Antibody mutations against a VapC family toxin

The target is a VapC family toxin from a type II toxin-antitoxin system of Nostocales: MSDERLFLDTVFIQALLNKRDQYHALARAFLPRVRAAAEVWVTEAVLVEVGNALSAVNRPTAVQFIQQCYNTANLKVVAVDTLLLNRALQLYSDSYLAPLWINHKLVKKSVKL

The starting antibody Fv has a heavy chain (HC) and a light chain (LC), each numbered sequentially: VH: QVQLVQSGAEVKKPGSSVKVSCKASGGFFVLDIISWVRQAPGQGLEWMGSIEPLDNTVNYAQKFQGRVTITADESTSTAYMELSSLRSEDTAVYYCARFSLFRNFHWGQGTLVTVSS VL: DIQMTQSPSSVSASVGDRVTITCRASQGGIIDLNWYQQKPGKAPKLLIYAAKRLQSGVPSRFSGSGSGTDFTLTISSLQPEDFATYYCQQADDTWTFGQGTKVEIK

A model of the two together, with the target as the first chain:
Amino acid sequence: MSDERLFLDTVFIQALLNKRDQYHALARAFLPRVRAAAEVWVTEAVLVEVGNALSAVNRPTAVQFIQQCYNTANLKVVAVDTLLLNRALQLYSDSYLAPLWINHKLVKKSVKL
Amino acid sequence: QVQLVQSGAEVKKPGSSVKVSCKASGGFFVLDIISWVRQAPGQGLEWMGSIEPLDNTVNYAQKFQGRVTITADESTSTAYMELSSLRSEDTAVYYCARFSLFRNFHWGQGTLVTVSS
Amino acid sequence: DIQMTQSPSSVSASVGDRVTITCRASQGGIIDLNWYQQKPGKAPKLLIYAAKRLQSGVPSRFSGSGSGTDFTLTISSLQPEDFATYYCQQADDTWTFGQGTKVEIK
């Protein structure tokens, strides 16, 4: 739908930035949806994970991407504070299959409270 | 603010080549696309091709395939468009434009290329 | 290739008029649909992205609508600075521009 609110997770960003990722082409094909979204979000926890994931593959690209996230008004970077972490832990505890780190839907739910 | 600054106007003979430069003051960003668009006098906008400078992924418009070469130099933050086998109908203003994941939409000032016999 | 057809090719209007420009794509499913304003001797200026999103700094009298194949740019109350040529552009795959619509003073 035209009013999408997207959260960029670590798996997606890894696929975008690593040419050898098996989902690289799929991630790149998703770029029109990202540009068209009403809101695009990322958390600092995801940015740290991206830095770790690309450490051996392309450290300079990870640094540039993270820096760009803070230098654009078109991407909402969410700081991870105690309130957000506690709400994420509650959702994690309630869903035994969900990783501690949360996709766009879970972060959006937390932020609205 | 980031600016795209293009090289100056050129006058060329038919059959020759032209290479237009486009410098991104502030550097290239990850996932940026630099596109080349031309506009003949009194005509509309025509996309020629694009490059992702930090990845060197290039796409060409079918009309220009074989005549256009688009490159980028990360160290100088400069993109290039070279058009070969020039004809009089290639007389146009050539623009570079930056488009990105983060909706950074910037256009260069344009470069007039005149092809005259 | 996706063809983009604009109509009308020109419109003669007065300050305060509502102006509507349409753009039709030869193929459906277009998401990255942009609208540009261009004044003589200047590079194009982005007005609308993703069919309906207003670019920062663009006056709210400009609006975009439509989806799939049929798209519209509307200027709700024409101002003197709005006399220009307008282009639609799809960027979902390769990039294609409409042929332009010149908005002229009546």

Every structure and change in binding here is a computational prediction, not a measurement.

Does LC A50H+R53Y help or harm binding? It is predicted to harm it severely. In CDR-L2, LC A50 rests against target A36, while LC R53 forms a salt bridge with target D3, hydrogen-bonds to the S2 backbone and touches A38. The mutant cannot be placed reliably, so its contacts are unknown. Two rings may crowd this spot, and the lost charge may add to the cost.

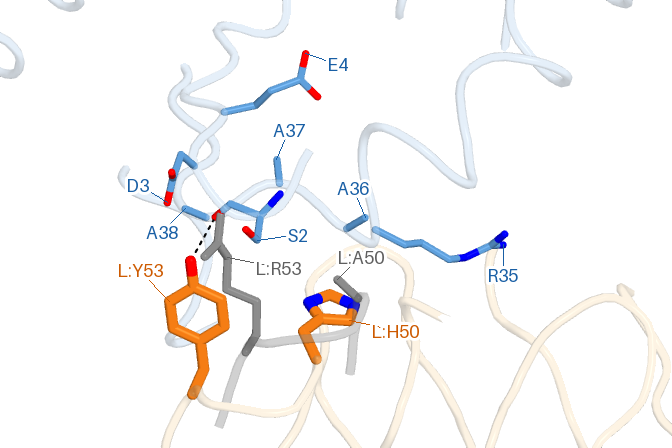
LC A50H+R53Y beside target S2, D3, A36 and A38, with old side chains gray, new ones orange and target residues blue. The close-ups each come from a single predicted structure, whose polar contacts are dashed; some don't hold up in repeat predictions, and the text doesn't count them.

True or false: HC L54F+LC I31T strengthens binding? False; predicted binding weakens. LC I31, in CDR-L1, lies against target P32 and R33, whereas the smaller, polar threonine only grazes M1. HC 54, in CDR-H2, is marginal either way, brushing target Q64 before and K19 after. The lost nonpolar contact is a plausible cause, along with a vanished hydrogen bond from LC K52 to target S2.

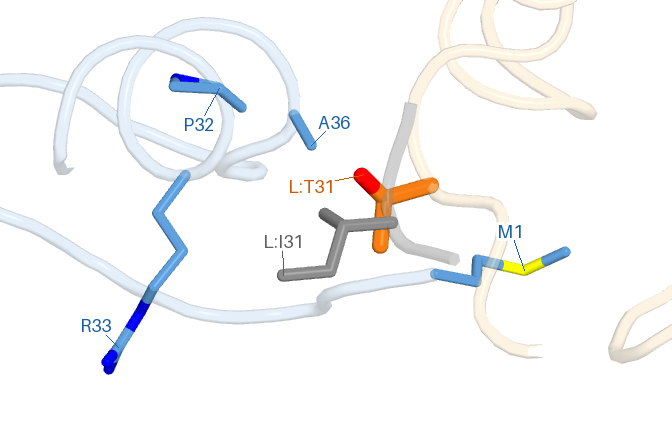
LC I31T with target M1, P32, R33 and A36.

Would you expect HC F102L+LC R53L to destabilise the complex? Yes, the model expects it to. HC F102, in CDR-H3, sits against target Q68, T72 and L75 and makes a backbone hydrogen bond with N74. Leucine keeps L75 but turns toward R35, A37, E39 and V40 as the binder moves. At LC 53, leucine merely touches target S2, and both LC salt bridges to D3 disappear. Either change could be responsible.

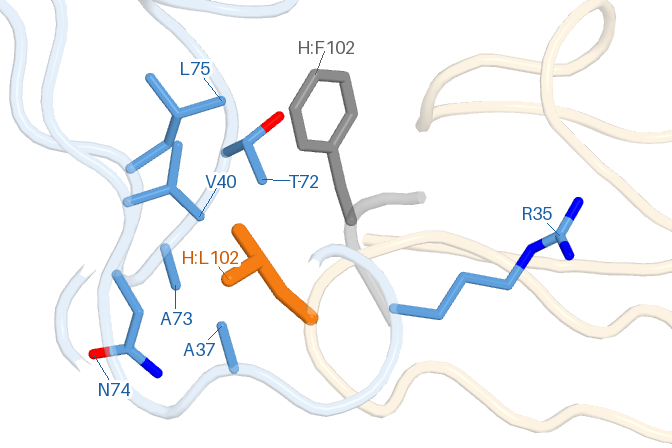
HC F102L with target R35, A37, V40, T72, N74 and L75.

Is HC E52L+F102V a help or a hindrance? A hindrance, by the prediction. In CDR-H2, HC E52 forms a salt bridge with target R28; leucine lies against that arginine but cannot balance its charge. Valine at HC 102 retains only target T72, which suggests it is too short to replace the ring.

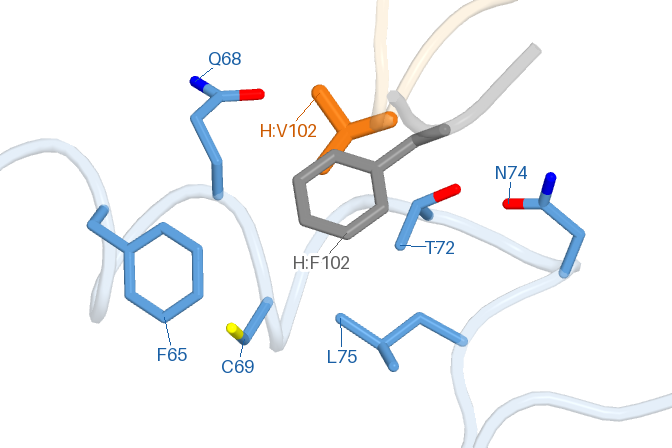
HC F102V with target F65, Q68, T72, N74 and L75.

Is it true that LC I31L+D92N tightens binding? No; computed binding is essentially unchanged. Leucine covers target P32 and R33 as isoleucine does, so a similar nonpolar side chain seems to serve. LC D92, in CDR-L3, only skims target P32, leaving little to lose when asparagine makes no lasting contact. The starting sequence remains the best design so far.

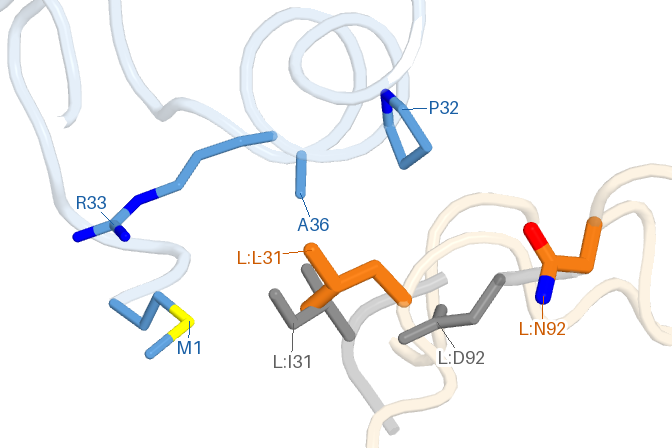
LC I31L+D92N near target P32, R33 and A36.

Should HC V30H+LC R53Q make the complex less stable? Yes, it is likely destabilised in the model. HC V30, in CDR-H1, nestles against the target helix bearing T61, Q64, F65 and Q68. Histidine hydrogen-bonds to T61 but gives up the rest. Glutamine at LC 53 finds the target A36 backbone, while both salt bridges to D3 go. The new hydrogen bonds apparently do not repay these losses.

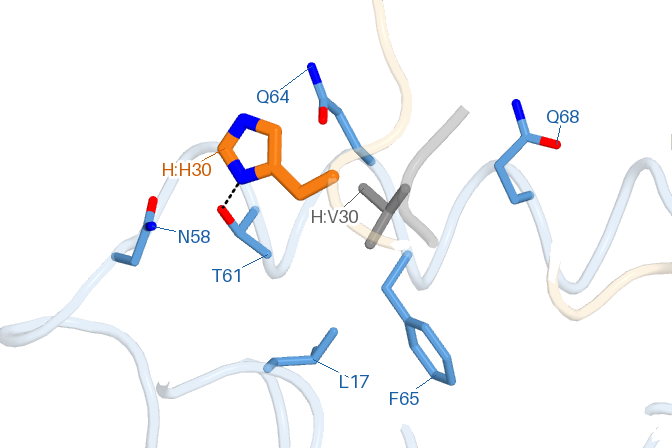
HC V30H with target T61, Q64, F65 and Q68.

Does binding gain or suffer from HC R103T+LC D93F? It is predicted to suffer. HC R103, in CDR-H3, reaches target R35 and N74 and hydrogen-bonds to the A37 backbone; the short threonine holds none of these. LC 93, in CDR-L3, has no persistent target contact with either side chain. The binder also settles differently, so the lost arginine contacts may be only part of the explanation.

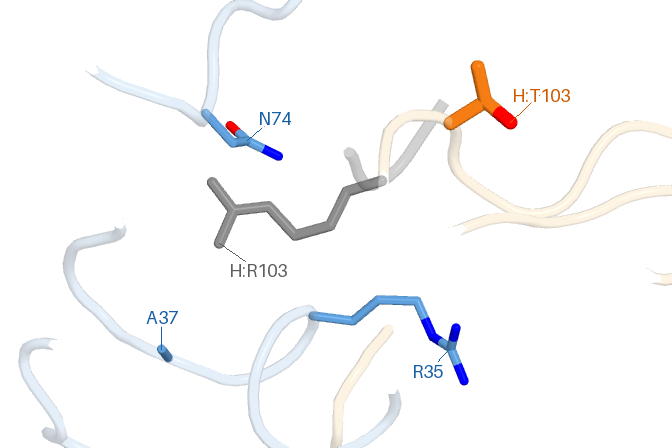
HC R103T with target R35, A37 and N74.

True or false: HC F102W+LC R53K improves binding? False; the modelled binding hardly changes. Tryptophan preserves the contacts of HC F102 and adds target F65, suggesting that this site suits a large aromatic ring. Lysine at LC 53 stays positive but only touches target A36, and neither it nor LC K52 pairs with D3. A gain and a loss may cancel, or both may be minor.

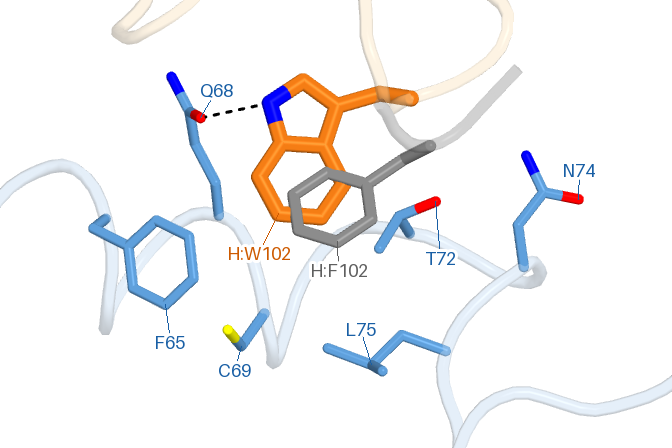
HC F102W with target F65, Q68, T72, N74 and L75.

Would you expect HC L31R+LC Y49L to loosen the complex? Yes, it is predicted to be less stable. HC L31, in CDR-H1, leans on target L17 and R28. Arginine loses that fit and brings a positive charge close to R28, so repulsion is a likely cause. The framework position LC 49 only brushes target R35 with either side chain.

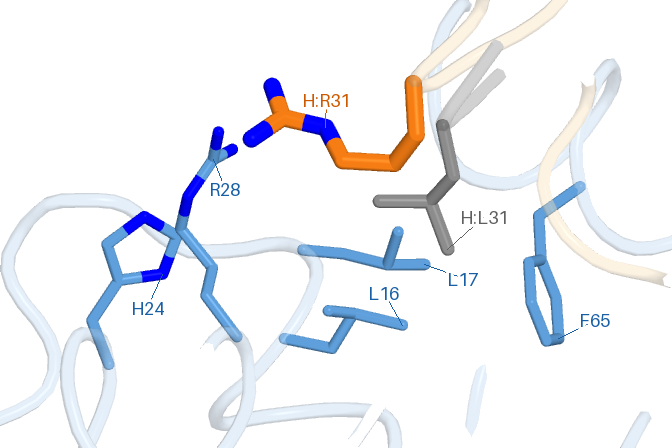
HC L31R with target L16, L17, H24 and R28.

Does HC S100A+L101I help or harm? Neither, really, according to the model. Both positions lie in CDR-H3. HC 100 hardly meets target R35 as serine or alanine. Isoleucine at HC 101 keeps leucine's contact with target V34 and adds target L31, but rearranging a nonpolar side chain of the same size seems to matter little.

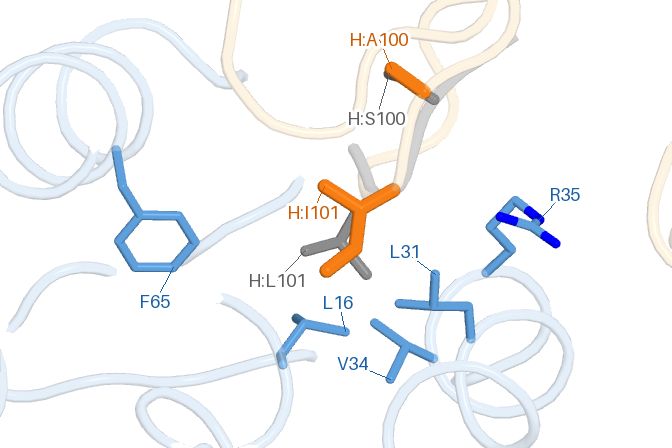
HC S100A+L101I with target L16, L31, V34, R35 and F65.

Is it true that HC F29H+E52Y strengthens binding? No; predicted binding stays about level. Histidine at HC 29, in CDR-H1, touches target Q68 as phenylalanine does. Tyrosine at HC 52 replaces the salt bridge by lying against target R28, while HC T57 gains a hydrogen bond to R28 and HC D55 one to H24. Aromatic rings pair well with arginine, which may help offset the missing charge.

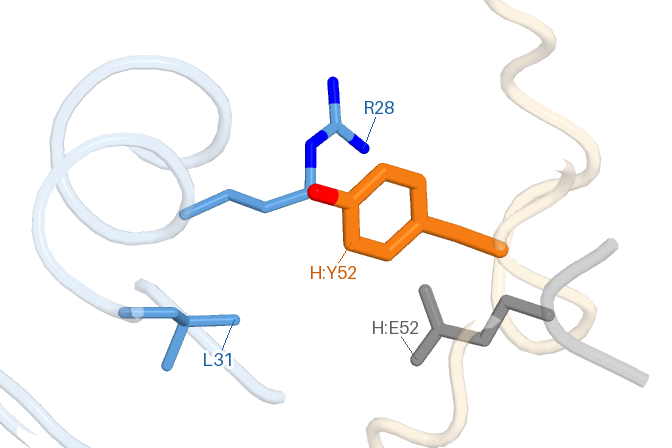
HC E52Y with target R28 and L31.

Is HC E52Q+LC A50N likely to destabilise the complex? Yes, that is the prediction. Glutamine at HC 52 reduces the salt bridge with target R28 to a neutral hydrogen bond and side-chain contact. Asparagine at LC 50 swaps alanine's close fit against target A36 for a hydrogen bond to its backbone. The binder repositions and LC D32 leaves target P32. The weaker pairing or the extra bulk could be the cause.

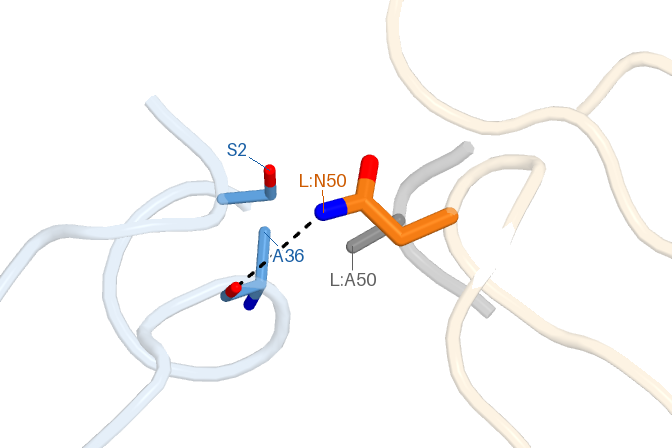
LC A50N with target S2 and A36.

Is HC V30R+LC R53K good or bad for binding? Bad, in the model. Arginine at HC 30 hydrogen-bonds to target N58 and T61 but abandons Q64, F65 and Q68. Lysine at LC 53 trades the target D3 salt bridge for bonds to the A36 and A37 backbone. The binder moves, and HC L101 loses target V34. Since LC R53K is tolerated alongside HC F102W, suspicion falls on HC V30R, though tryptophan could be masking a cost.

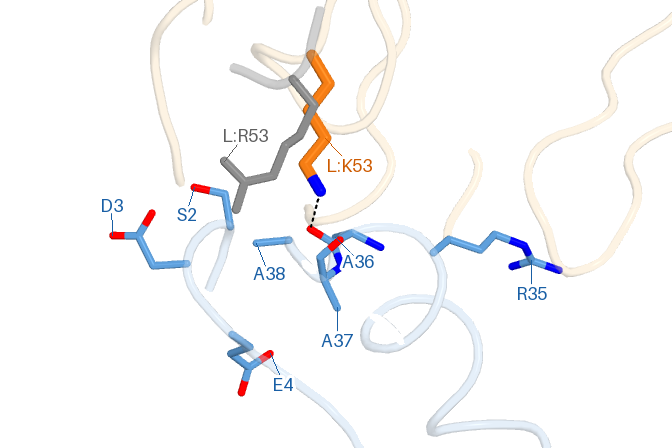
LC R53K with target S2, D3, A36, A37 and A38.

True or false: HC R103T+LC K52S makes binding stronger? False; it is predicted to be much the same. Threonine at HC 103 again drops arginine's contacts and only grazes target Q68. Serine at LC 52, in CDR-L2, gives up the bonds to target S2 and D3 and touches M1. The contacts do not explain why this costs so little, but neither original side chain appears indispensable.

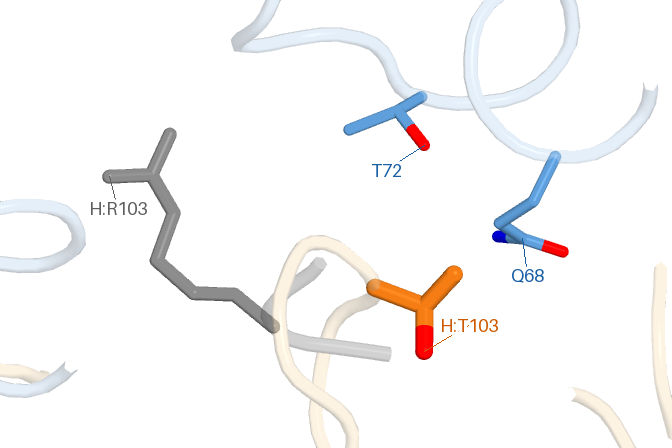
HC R103T near target Q68 and T72, with the old binder laid onto the new pose.

Would you expect HC E52F+LC D93F to destabilise the complex? No, the model finds it stabilised. Phenylalanine at HC 52 gives up the salt bridge but spreads over target L16, R28 and L31, wider coverage than leucine, glutamine or tyrosine achieves. LC F93, previously out of contact, now meets target A29. In CDR-H1, HC F28 takes up target T61, Q64 and F65 as HC F29 and V30 lose contacts. More buried nonpolar surface probably explains the gain, though neither mutation is tested alone. Both carry forward in the best design so far.

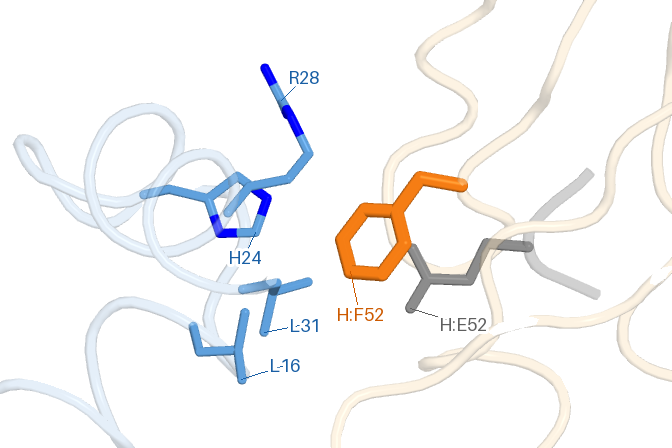
HC E52F with target L16, H24, R28 and L31.

Does adding HC S100G+L101F help or harm? It is predicted to help. Where HC L101 touches only target V34, phenylalanine reaches into a hydrophobic pocket formed by target L8, F12, L16, L31, V34 and F65. The ring seems to fill space that leucine and isoleucine leave open. Glycine at HC 100 still only skims target R35, but its flexibility may help seat the ring. This pair also joins the best design so far.

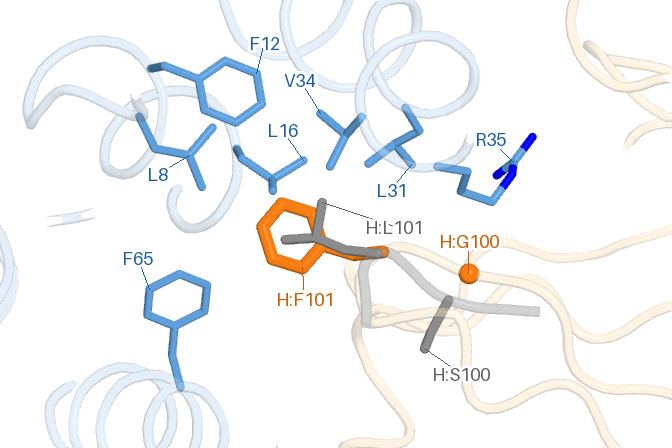
HC S100G+L101F with target L8, F12, L16, L31, V34, R35 and F65.

Is it true that HC V30R+LC A91G strengthens binding further? No; predicted binding is essentially unchanged. HC V30 has no stable target contact in the best design so far, so arginine gives up little as it hydrogen-bonds to target T61. That may be why it is tolerated here. Glycine at LC 91, in CDR-L3, loses a faint contact with target R35, and LC D92 gains a salt bridge to it. Neither mutation is kept.

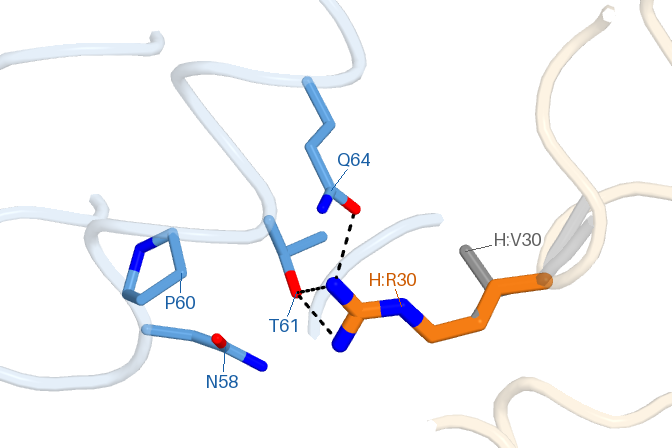
HC V30R with target N58, P60, T61 and Q64.

The best design overall carries HC E52F+S100G+L101F and LC D93F, and is predicted to bind far better than the start, with a confidently modelled interface: VH: QVQLVQSGAEVKKPGSSVKVSCKASGGFFVLDIISWVRQAPGQGLEWMGSIFPLDNTVNYAQKFQGRVTITADESTSTAYMELSSLRSEDTAVYYCARFGFFRNFHWGQGTLVTVSS VL: DIQMTQSPSSVSASVGDRVTITCRASQGGIIDLNWYQQKPGKAPKLLIYAAKRLQSGVPSRFSGSGSGTDFTLTISSLQPEDFATYYCQQADFTWTFGQGTKVEIK

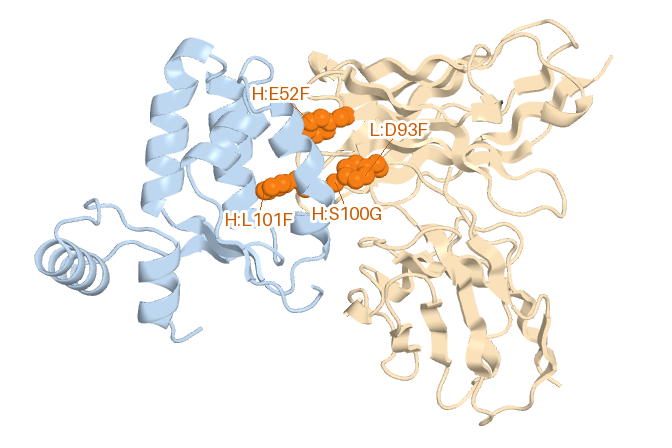
The whole final complex, with the target pale blue, the binder pale orange and the side chains that differ from the start as orange spheres.

The predictions favor aromatic side chains against this target's nonpolar helical surfaces. Phenylalanine at HC 101 fills the pocket around target F12, L16, V34 and F65, with glycine beside it at HC 100. Phenylalanine at HC 52 covers target R28 and L31, and at LC 93 it meets A29 and P32. HC F28 lies along the target helix from T61 to Q68, and HC 102 suits phenylalanine or tryptophan near Q68 and T72. HC 31 is best left as leucine against target L16 and L17, and LC 31 as isoleucine or leucine near R33.

Around this core, the predictions favor keeping acids opposite the target's arginines: HC D55 with R28 and LC D32 with R35. Near target S2, D3 and A36, they favor a small LC A50 and a positive side chain at LC 53, while HC R103 and LC K52 appear more negotiable. The changes to avoid, each seen only in paired mutations, are a positive charge at HC 31, smaller aliphatic side chains at HC 102, threonine at LC 31, larger side chains at LC 50 and uncharged ones at LC 53.